Scientist: The target is a LexA family protein from Lactiplantibacillus: MKAKRNHEMRDTIFRAWYEYYQASGIGPSYKELMVLTEIGSTSTIHRYINMLAEAGLIRYQPGKPRTVTMTTAGREYLEGMVIHD

The starting antibody Fv, numbered sequentially along each chain, is: VH: DVQLQESGPSLVKPSQTLSLTCSVTGDSITYIFWSWIRKFPGNRLEYMGFVTLLGKAYYNPSLKSRISITRDTSKNQYYLDLNSVTTEDTATYYCANANLRYWGQGTLVTVSA VL: DIVLTQSPATLSVTPGNSVSLSCRASQSVYSNLHWYQQKSHESPRLLIKYASTLMSGIPSRFSGSGSGTDFTLSINSVETEDFGMYFCQQNQDDIYTFGGGTKLEIK

Predicted complex (target, then binder):
């Protein structure tokens, strides 16, 4: 139950990141992700970004803005989500 | 609190298929990708490949078409098959999560006539 | 493939002294370089992720530095429990690679 809800929020943030990246050619800042997802703190965004990295879906450089990139698994997963929307 | 456990035979004859199971507890295998790694005598580590959240597998080119990684989400397990083994495949085999934070204890597989 | 070259292959140290272990990548991995310890009969243990981020539960005498191609693991005041193998690993590519390892042993 709790793990399922956390993974749903993780994926919501990942989709918001992807849509921003597709539109702009650069990844959003964590503050921009807060606005896109209506999440109230950057610490919560940080936690989900780390969950994405631990899942093998992204790479990033902690402490450096806009450094998130997709892995092959991440691109595959995002493309699967888009097809099913 | 993720735990991984390798299981399978400890002795395999040359030309046979080495088959191992990784049993995962503490989370669903559908949420991340999952890895196989081996450690040769002499302490060299080799990343063998992974299976993704959607069940697609990706392999180290050094293993070419000899390797297959699959999963069974109903059992929360994923598997390694390595075909046509030789004595050079003698190693300790580990399963691990995507960022290699959590590892199984490892299982030594000896390939010997 | 991204080749990781660790040096030295073996490092002998008296407990209480400090050491540095080197890992050099054949091309830039940015900060996608991670350090592991493996003691006899144990699985690898993640010490440092992203070149310099110390994992929870790892003693503060461990530190990491570097980016791009040159990385260093430092152990300040080595303790007897620190002896074993140390590996670097990159995840800049989807198929990870490891360094050849450095054996840390008692002098």
């Amino acid at each position: 139950m709790k793990a399922k809800r956390n993974h749903e929020m993780r994926d919501t943030i990942f989709r918001a990141w992807y849509e921003y990246y597709q539109a702009s050619g650069i990844g959003p800042s964590y503050k921009e992700l807060m606005v896109l997802t209506e999440i109230g703190s950057t610490s919560t965004i940080h936690r989900y970004i780390n969950m994405l990295a631990e899942a093998g879906l992204i790479r990033y450089q902690p402490g450096k803005p806009r450094t998130v990139t997709m892995t092959t698994a991440g691109r595959e997963y995002l493309e699967g989500m888009v097809i099913h929307d | 609190d993720v735990q991984l456990q390798e299981s399978g035979p400890s002795l395999v004859k040359p030309s046979q298929t080495l088959s191992l199971t990784c049993s995962v507890t503490g989370d669903s295998i559908t949420y991340i990708f999952w890895s196989w790694i081996r450690k040769f005598p002499g302490n060299r580590l080799e990343y063998m490949g992974f299976v993704t959240l959607l069940g697609k597998a990706y392999y180290n080119p050094s293993l070419k078409s000899r390797i297959s990684i699959t999963r069974d989400t109903s059992k929360n397990q994923y598997y390694l098959d390595l075909n046509s083994v030789t004595t050079e495949d003698t190693a300790t085999y580990y399963c691990a999560n995507a960022n290699l934070r959590y590892w199984g204890q490892g299982t030594l597989v000896t390939v010997s006539a | 493939d991204i080749v990781l070259t660790q040096s030295p292959a073996t490092l002998s140290v008296t407990p209480g002294n400090s050491v540095s272990l080197s890992c050099r990548a054949s091309q830039s991995v940015y900060s996608n370089l991670h350090w592991y310890q493996q003691k006899s009969h144990e699985s690898p243990r993640l010490l440092i992720k992203y070149a310099s981020t110390l994992m929870s539960g790892i003693p503060s005498r461990f530190s990491g530095s570097g980016s791009g191609t040159d990385f260093t693991l430092s152990i300040n005041s080595v303790e007897t429990e620190d002896f074993g193998m140390y590996f670097c690993q990159q995840n800049q590519d989807d198929i990870y690679t490891f360094g050849g390892g450095t054996k840390l042993e008692i002098k």

Colleague: All the structures and effects discussed here come from computational prediction, and none is measured.

Scientist: How does the candidate with heavy-chain Y58E in CDR-H2 and light-chain Y50F in CDR-L2 compare with the start?

Colleague: It ranks far worse. Heavy-chain Y58 rests against the target's T72 and hydrogen-bonds to its E76, while light-chain Y50 lies against the target's Y60 and P62. The candidate has no reliable placement on the target. Glutamate could repel E76, but the loss of the Y50 hydroxyl may also count.

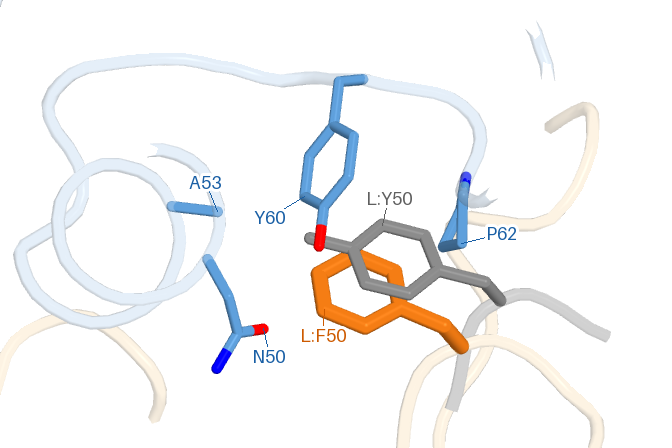
Light-chain Y50F near target N50, A53, Y60 and P62, with the old side chain gray, the new one orange and target residues blue. Throughout, dashed lines are the polar contacts of just the one model drawn; the text counts only contacts that most of the models share.

Scientist: What about heavy-chain T52S and L54A, both in CDR-H2?

Colleague: The calculation disfavors the pair. Serine keeps threonine's hydrogen bond to target E76 but gives up its packing against A73 and E76. Alanine only grazes E76, where leucine covers both that residue and Y77. The backbone hydrogen bond between heavy-chain F33 and target A55 also goes. Smaller side chains probably leave this helix face poorly covered.

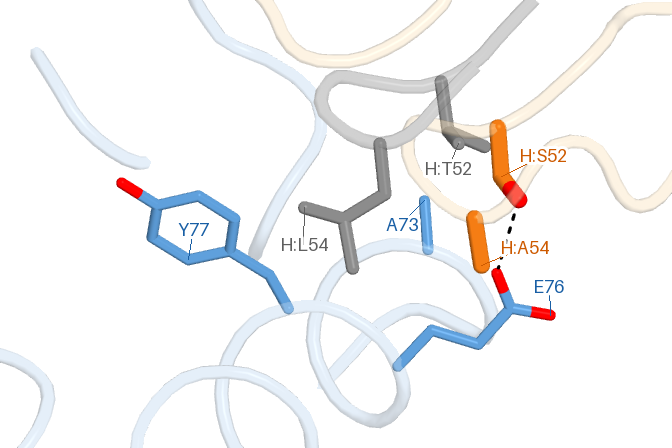
Heavy-chain T52S and L54A beside target A73, E76 and Y77.

Scientist: And heavy-chain Y58H alone?

Colleague: It is predicted to be strongly deleterious. Histidine still hydrogen-bonds to target E76, but no longer leans on T72. Elsewhere, heavy-chain Y31 and F33 lose their backbone hydrogen bonds to target R10 and A55, and heavy-chain L53 leaves target L57. I infer that the hydrogen bond is insufficient, and that tyrosine's longer ring system helps seat the heavy chain.

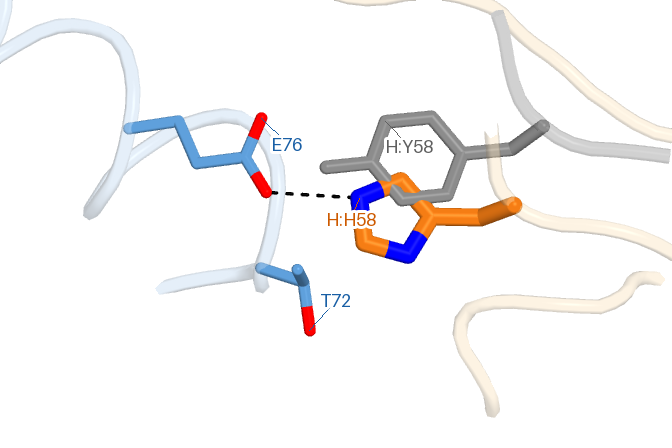
Heavy-chain Y58H with target T72 and E76.

Scientist: What does K49N do in the light-chain framework?

Colleague: It is predicted to be neutral, so the starting design remains the incumbent. Lysine hydrogen-bonds to target N50, whereas the shorter asparagine makes no lasting contact. That bond appears dispensable.

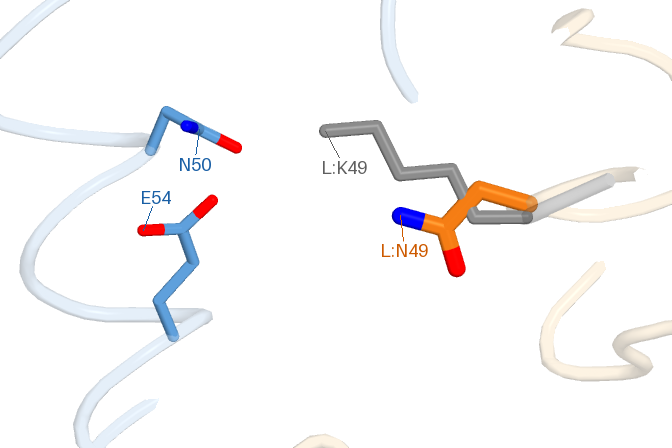
Light-chain K49N near target N50 and E54.

Scientist: Suppose heavy-chain Y31D, in CDR-H1, comes with heavy-chain Y58L.

Colleague: That candidate ranks far worse. Y31 ordinarily sits against target H7 and makes a backbone hydrogen bond to R10, but with these edits the complex cannot be modelled with confidence. Leucine lacks both the ring and the hydroxyl that Y58 offers target T72 and E76. That is a plausible cause, though the aspartate may contribute.

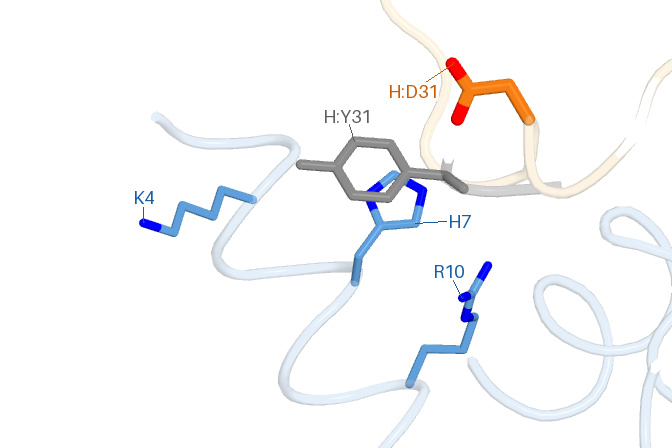
Heavy-chain Y31D, laid onto the earlier design's pose, with target K4, H7 and R10.

Scientist: How does light-chain D94N, in CDR-L3, fare?

Colleague: It is strongly disfavored. Aspartate forms a salt bridge with target R59 and nestles against T72, hydrogen-bonding to its side chain and backbone. With asparagine, no dependable arrangement emerges. Since the two are nearly the same size, the charged carboxylate, with its ability to accept hydrogen bonds, is probably what matters.

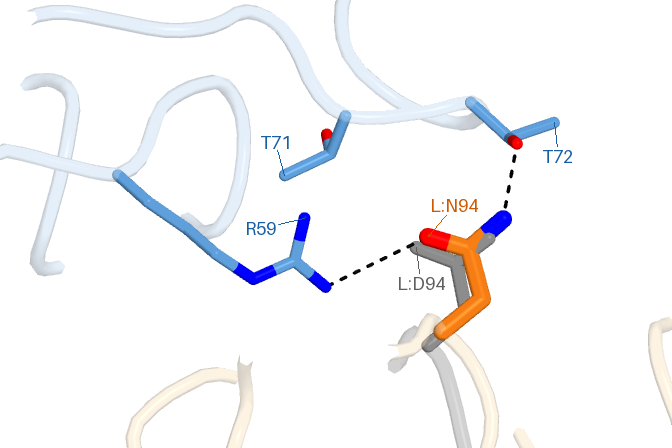
Light-chain D94N with target R59, T71 and T72.

Scientist: What happens with heavy-chain D27W and Y31T in CDR-H1?

Colleague: The candidate ranks far worse. D27 only brushes target A3 and H7, and tryptophan finds no stable partner. Threonine preserves the contacts of Y31 with target H7 and R10, yet heavy-chain Y58 loses its hydrogen bond to target E76. The local contacts don't explain so large a drop, and neither edit can be singled out.

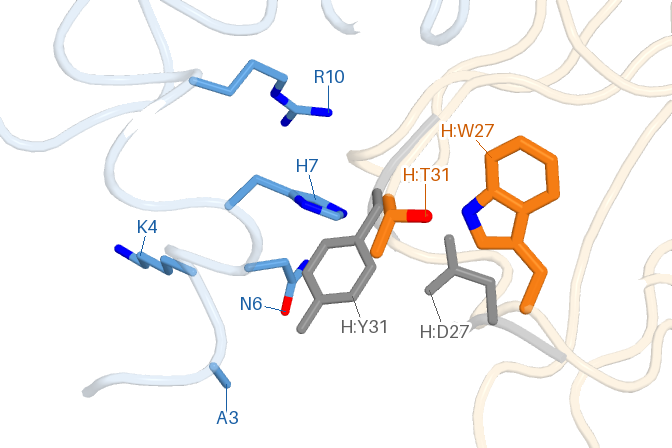
Heavy-chain Y31T and D27W near target A3, K4, N6, H7 and R10.

Scientist: And heavy-chain Y31S with light-chain D93T, in CDR-L3?

Colleague: This pair ranks better and becomes the incumbent. Serine retains the packing on target H7 and the backbone hydrogen bond to R10, so neither requires an aromatic ring. Threonine, like the aspartate it replaces, hardly reaches target R59. Meanwhile, light-chain Y30 settles against target Q61. That added contact may help, but I can't assign it to either edit.

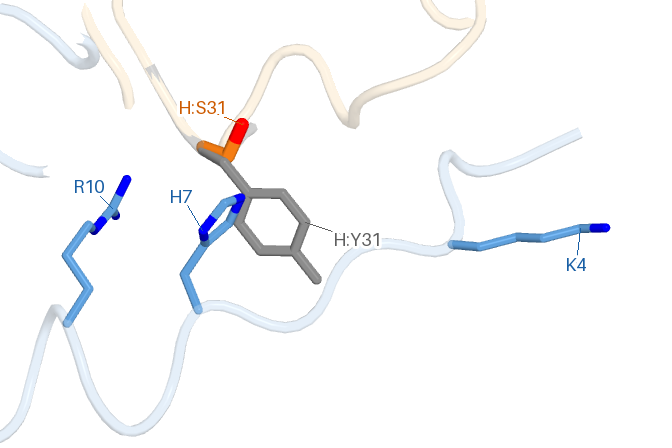
Heavy-chain Y31S with target K4, H7 and R10.

Scientist: On that incumbent, what about light-chain S31R, in CDR-L1, and light-chain D94L?

Colleague: Together they are predicted to be strongly deleterious. In the incumbent, light-chain S31 just skims target Y60, Q61 and P62, while D94 holds R59 and T72. The candidate has no trustworthy pose. Leucine's side chain can make neither the salt bridge nor the hydrogen bonds, which could suffice as an explanation, although the bulky arginine isn't tested alone.

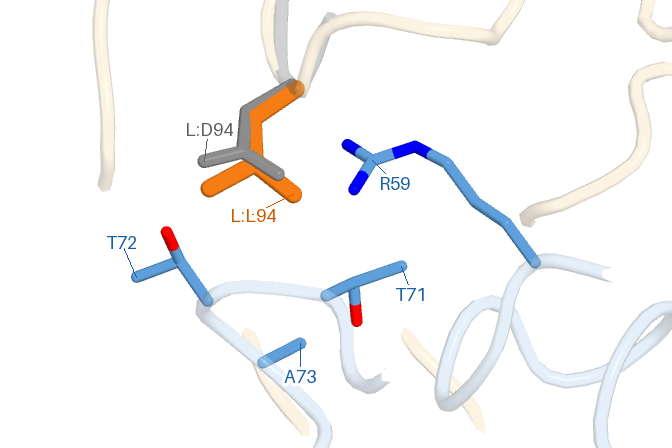
Light-chain D94L, laid onto the earlier design's pose, with target R59, T71, T72 and A73.

Scientist: Where does heavy-chain I32W, in CDR-H1, with light-chain K49R come out?

Colleague: It ranks far worse. Isoleucine touches target A55, and tryptophan extends that contact to E54. Light-chain K49 has a salt bridge with target E54 in this incumbent, but its arginine replacement makes no consistent contact, and heavy-chain R101 pairs with E54 instead. Heavy-chain S31 loses its backbone bond to target R10. The large ring may displace CDR-H1, though the edits can't be separated.

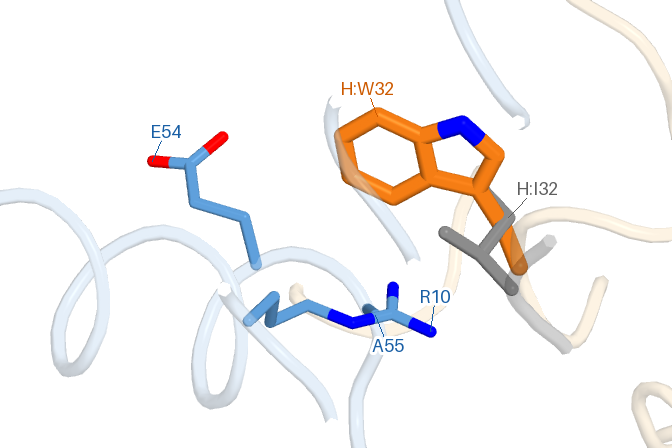
Heavy-chain I32W with target R10, E54 and A55.

Scientist: Consider light-chain N32L in CDR-L1 and light-chain T53R in CDR-L2.

Colleague: The calculation favors them, and both enter the incumbent. Asparagine has only glancing contact with target R59 and Y60, whereas leucine packs against R59. Threonine has no regular partner, while arginine reaches target P62. Leucine suits the hydrocarbon stretch of an arginine, and a long side chain can lie against a proline ring. Either or both could supply the gain.

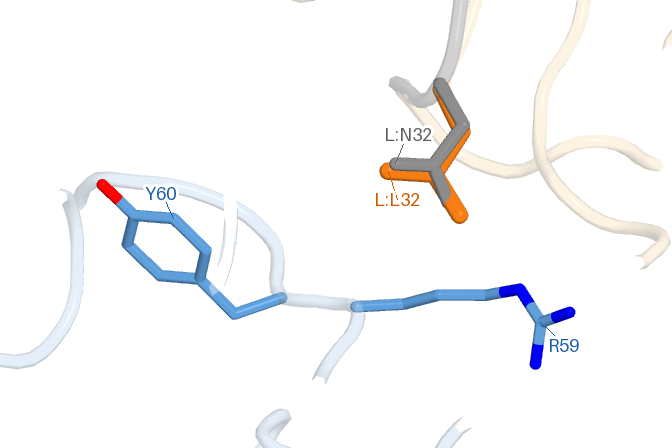
Light-chain N32L beside target R59 and Y60.

Scientist: What about heavy-chain G26D in CDR-H1 and heavy-chain L53A in CDR-H2?

Colleague: That combination ranks worse. Position 26 stays out of steady contact as glycine or aspartate. L53 spans target L57 and Y77, but alanine keeps only Y77. Heavy-chain L54 also slips off Y77, and the backbone bonds from heavy-chain S31 and F33 to target R10 and A55 disappear. This hydrophobic patch seems to need leucine's bulk, although replacing glycine could also reshape CDR-H1.

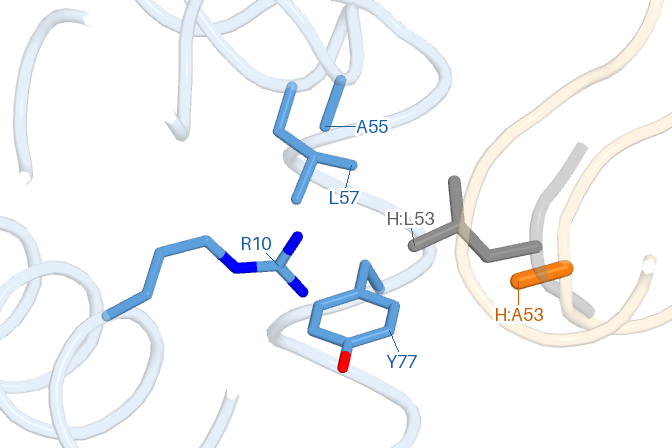
Heavy-chain L53A with target R10, A55, L57 and Y77.

Scientist: How about heavy-chain Y58D with light-chain N91Q, in CDR-L3?

Colleague: They are heavily disfavored. The incumbent has a backbone hydrogen bond between light-chain N91 and target R59, along with the Y58 contacts at target T72 and E76, but this candidate's placement is uncertain. Aspartate removes the ring and would bring negative charge toward E76, consistent with the other losses at that position. Glutamine's own effect is unknown.

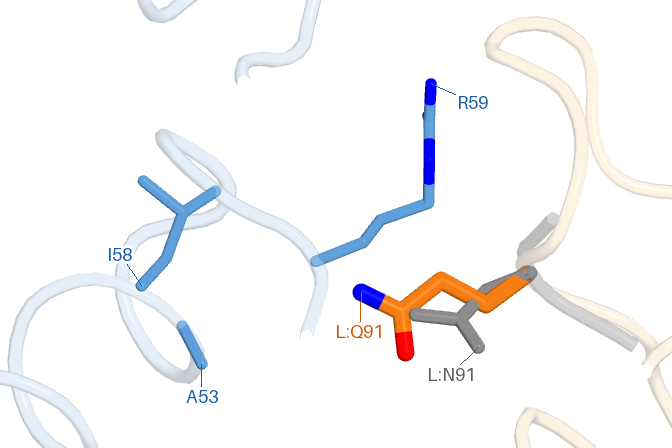
Light-chain N91Q near target A53, I58 and R59.

Scientist: And light-chain D94G by itself?

Colleague: The prediction is strongly deleterious, with no convincing pose. Glycine has no side chain to pair with target R59 or hydrogen-bond to T72, and it may loosen the loop. Asparagine, leucine and glycine differ widely in shape, so the missing carboxylate is the likeliest common cause.

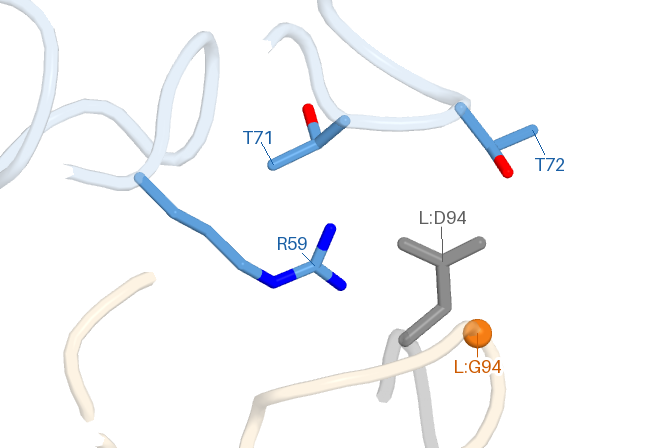
Light-chain D94G with target R59, T71 and T72.

Scientist: What does heavy-chain N99D do in CDR-H3?

Colleague: It is predicted to be beneficial and joins the incumbent. Asparagine packs against target E54, and aspartate does the same while placing a negative charge close to that glutamate. Like charges ordinarily repel, so these contacts don't account for the improvement.

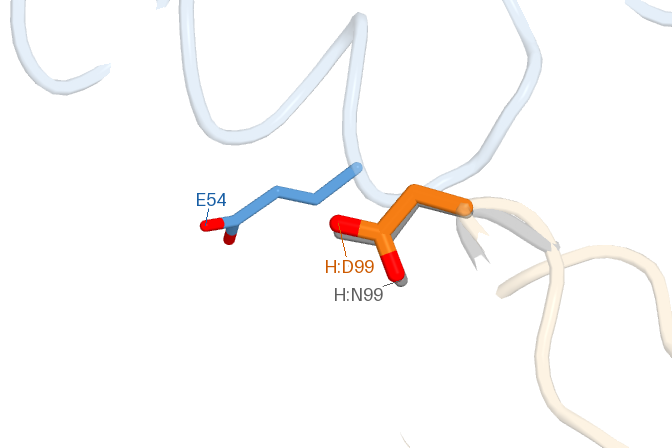
Heavy-chain N99D beside target E54.

Scientist: And heavy-chain K56I, in CDR-H2?

Colleague: It ranks about the same, and the incumbent keeps its lysine. Both side chains lie against target E76. That suggests this position contributes mainly through its hydrocarbon surface, with little need for positive charge.

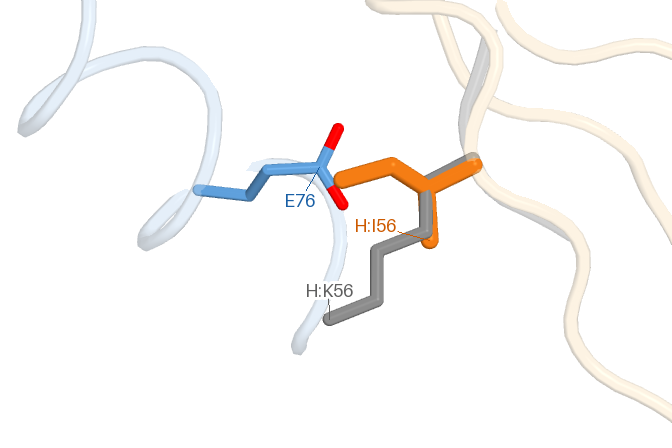
Heavy-chain K56I beside target E76.

Scientist: Which design ranks best overall?

Colleague: The one carrying heavy-chain Y31S and N99D with light-chain N32L, T53R and D93T. It ranks far better than the start, and its interface is predicted with confidence. Its sequence is: VH: DVQLQESGPSLVKPSQTLSLTCSVTGDSITSIFWSWIRKFPGNRLEYMGFVTLLGKAYYNPSLKSRISITRDTSKNQYYLDLNSVTTEDTATYYCANADLRYWGQGTLVTVSA VL: DIVLTQSPATLSVTPGNSVSLSCRASQSVYSLLHWYQQKSHESPRLLIKYASRLMSGIPSRFSGSGSGTDFTLSINSVETEDFGMYFCQQNQTDIYTFGGGTKLEIK

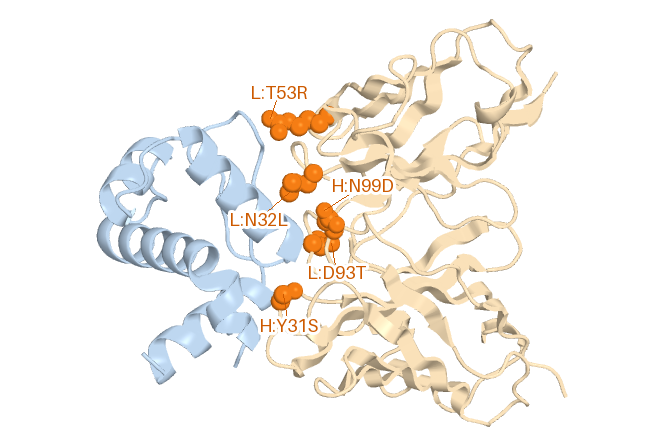
The whole final complex, with the target pale blue, the binder pale orange and side chains that differ from the start as orange spheres.

Scientist: So what does this target want from a binder?

Colleague: The predictions most clearly favor aspartate at light-chain 94, linking target R59 and T72, and tyrosine at heavy-chain 58, spanning target T72 and E76. They also favor keeping heavy-chain T52, L53 and L54 over target A73, E76, L57 and Y77, though that evidence comes from paired edits. Backbone hydrogen bonds complete the modelled interface, from heavy-chain S31 and F33 to target R10 and A55, and from light-chain N91 and Q92 to target R59.

Around that core, the calculation favors light-chain L32 and R53 as a pair, packing on target R59 and P62, and heavy-chain S31 together with light-chain T93. It prefers aspartate at heavy-chain 99, for unclear reasons, and tolerates asparagine at light-chain 49 or isoleucine at heavy-chain 56.

The predictions argue against removing the light-chain 94 carboxylate, replacing heavy-chain Y58, or shrinking the CDR-H2 side chains at 52 to 54. Tryptophan at heavy-chain 27 or 32 also warrants caution, although each appears only alongside another edit.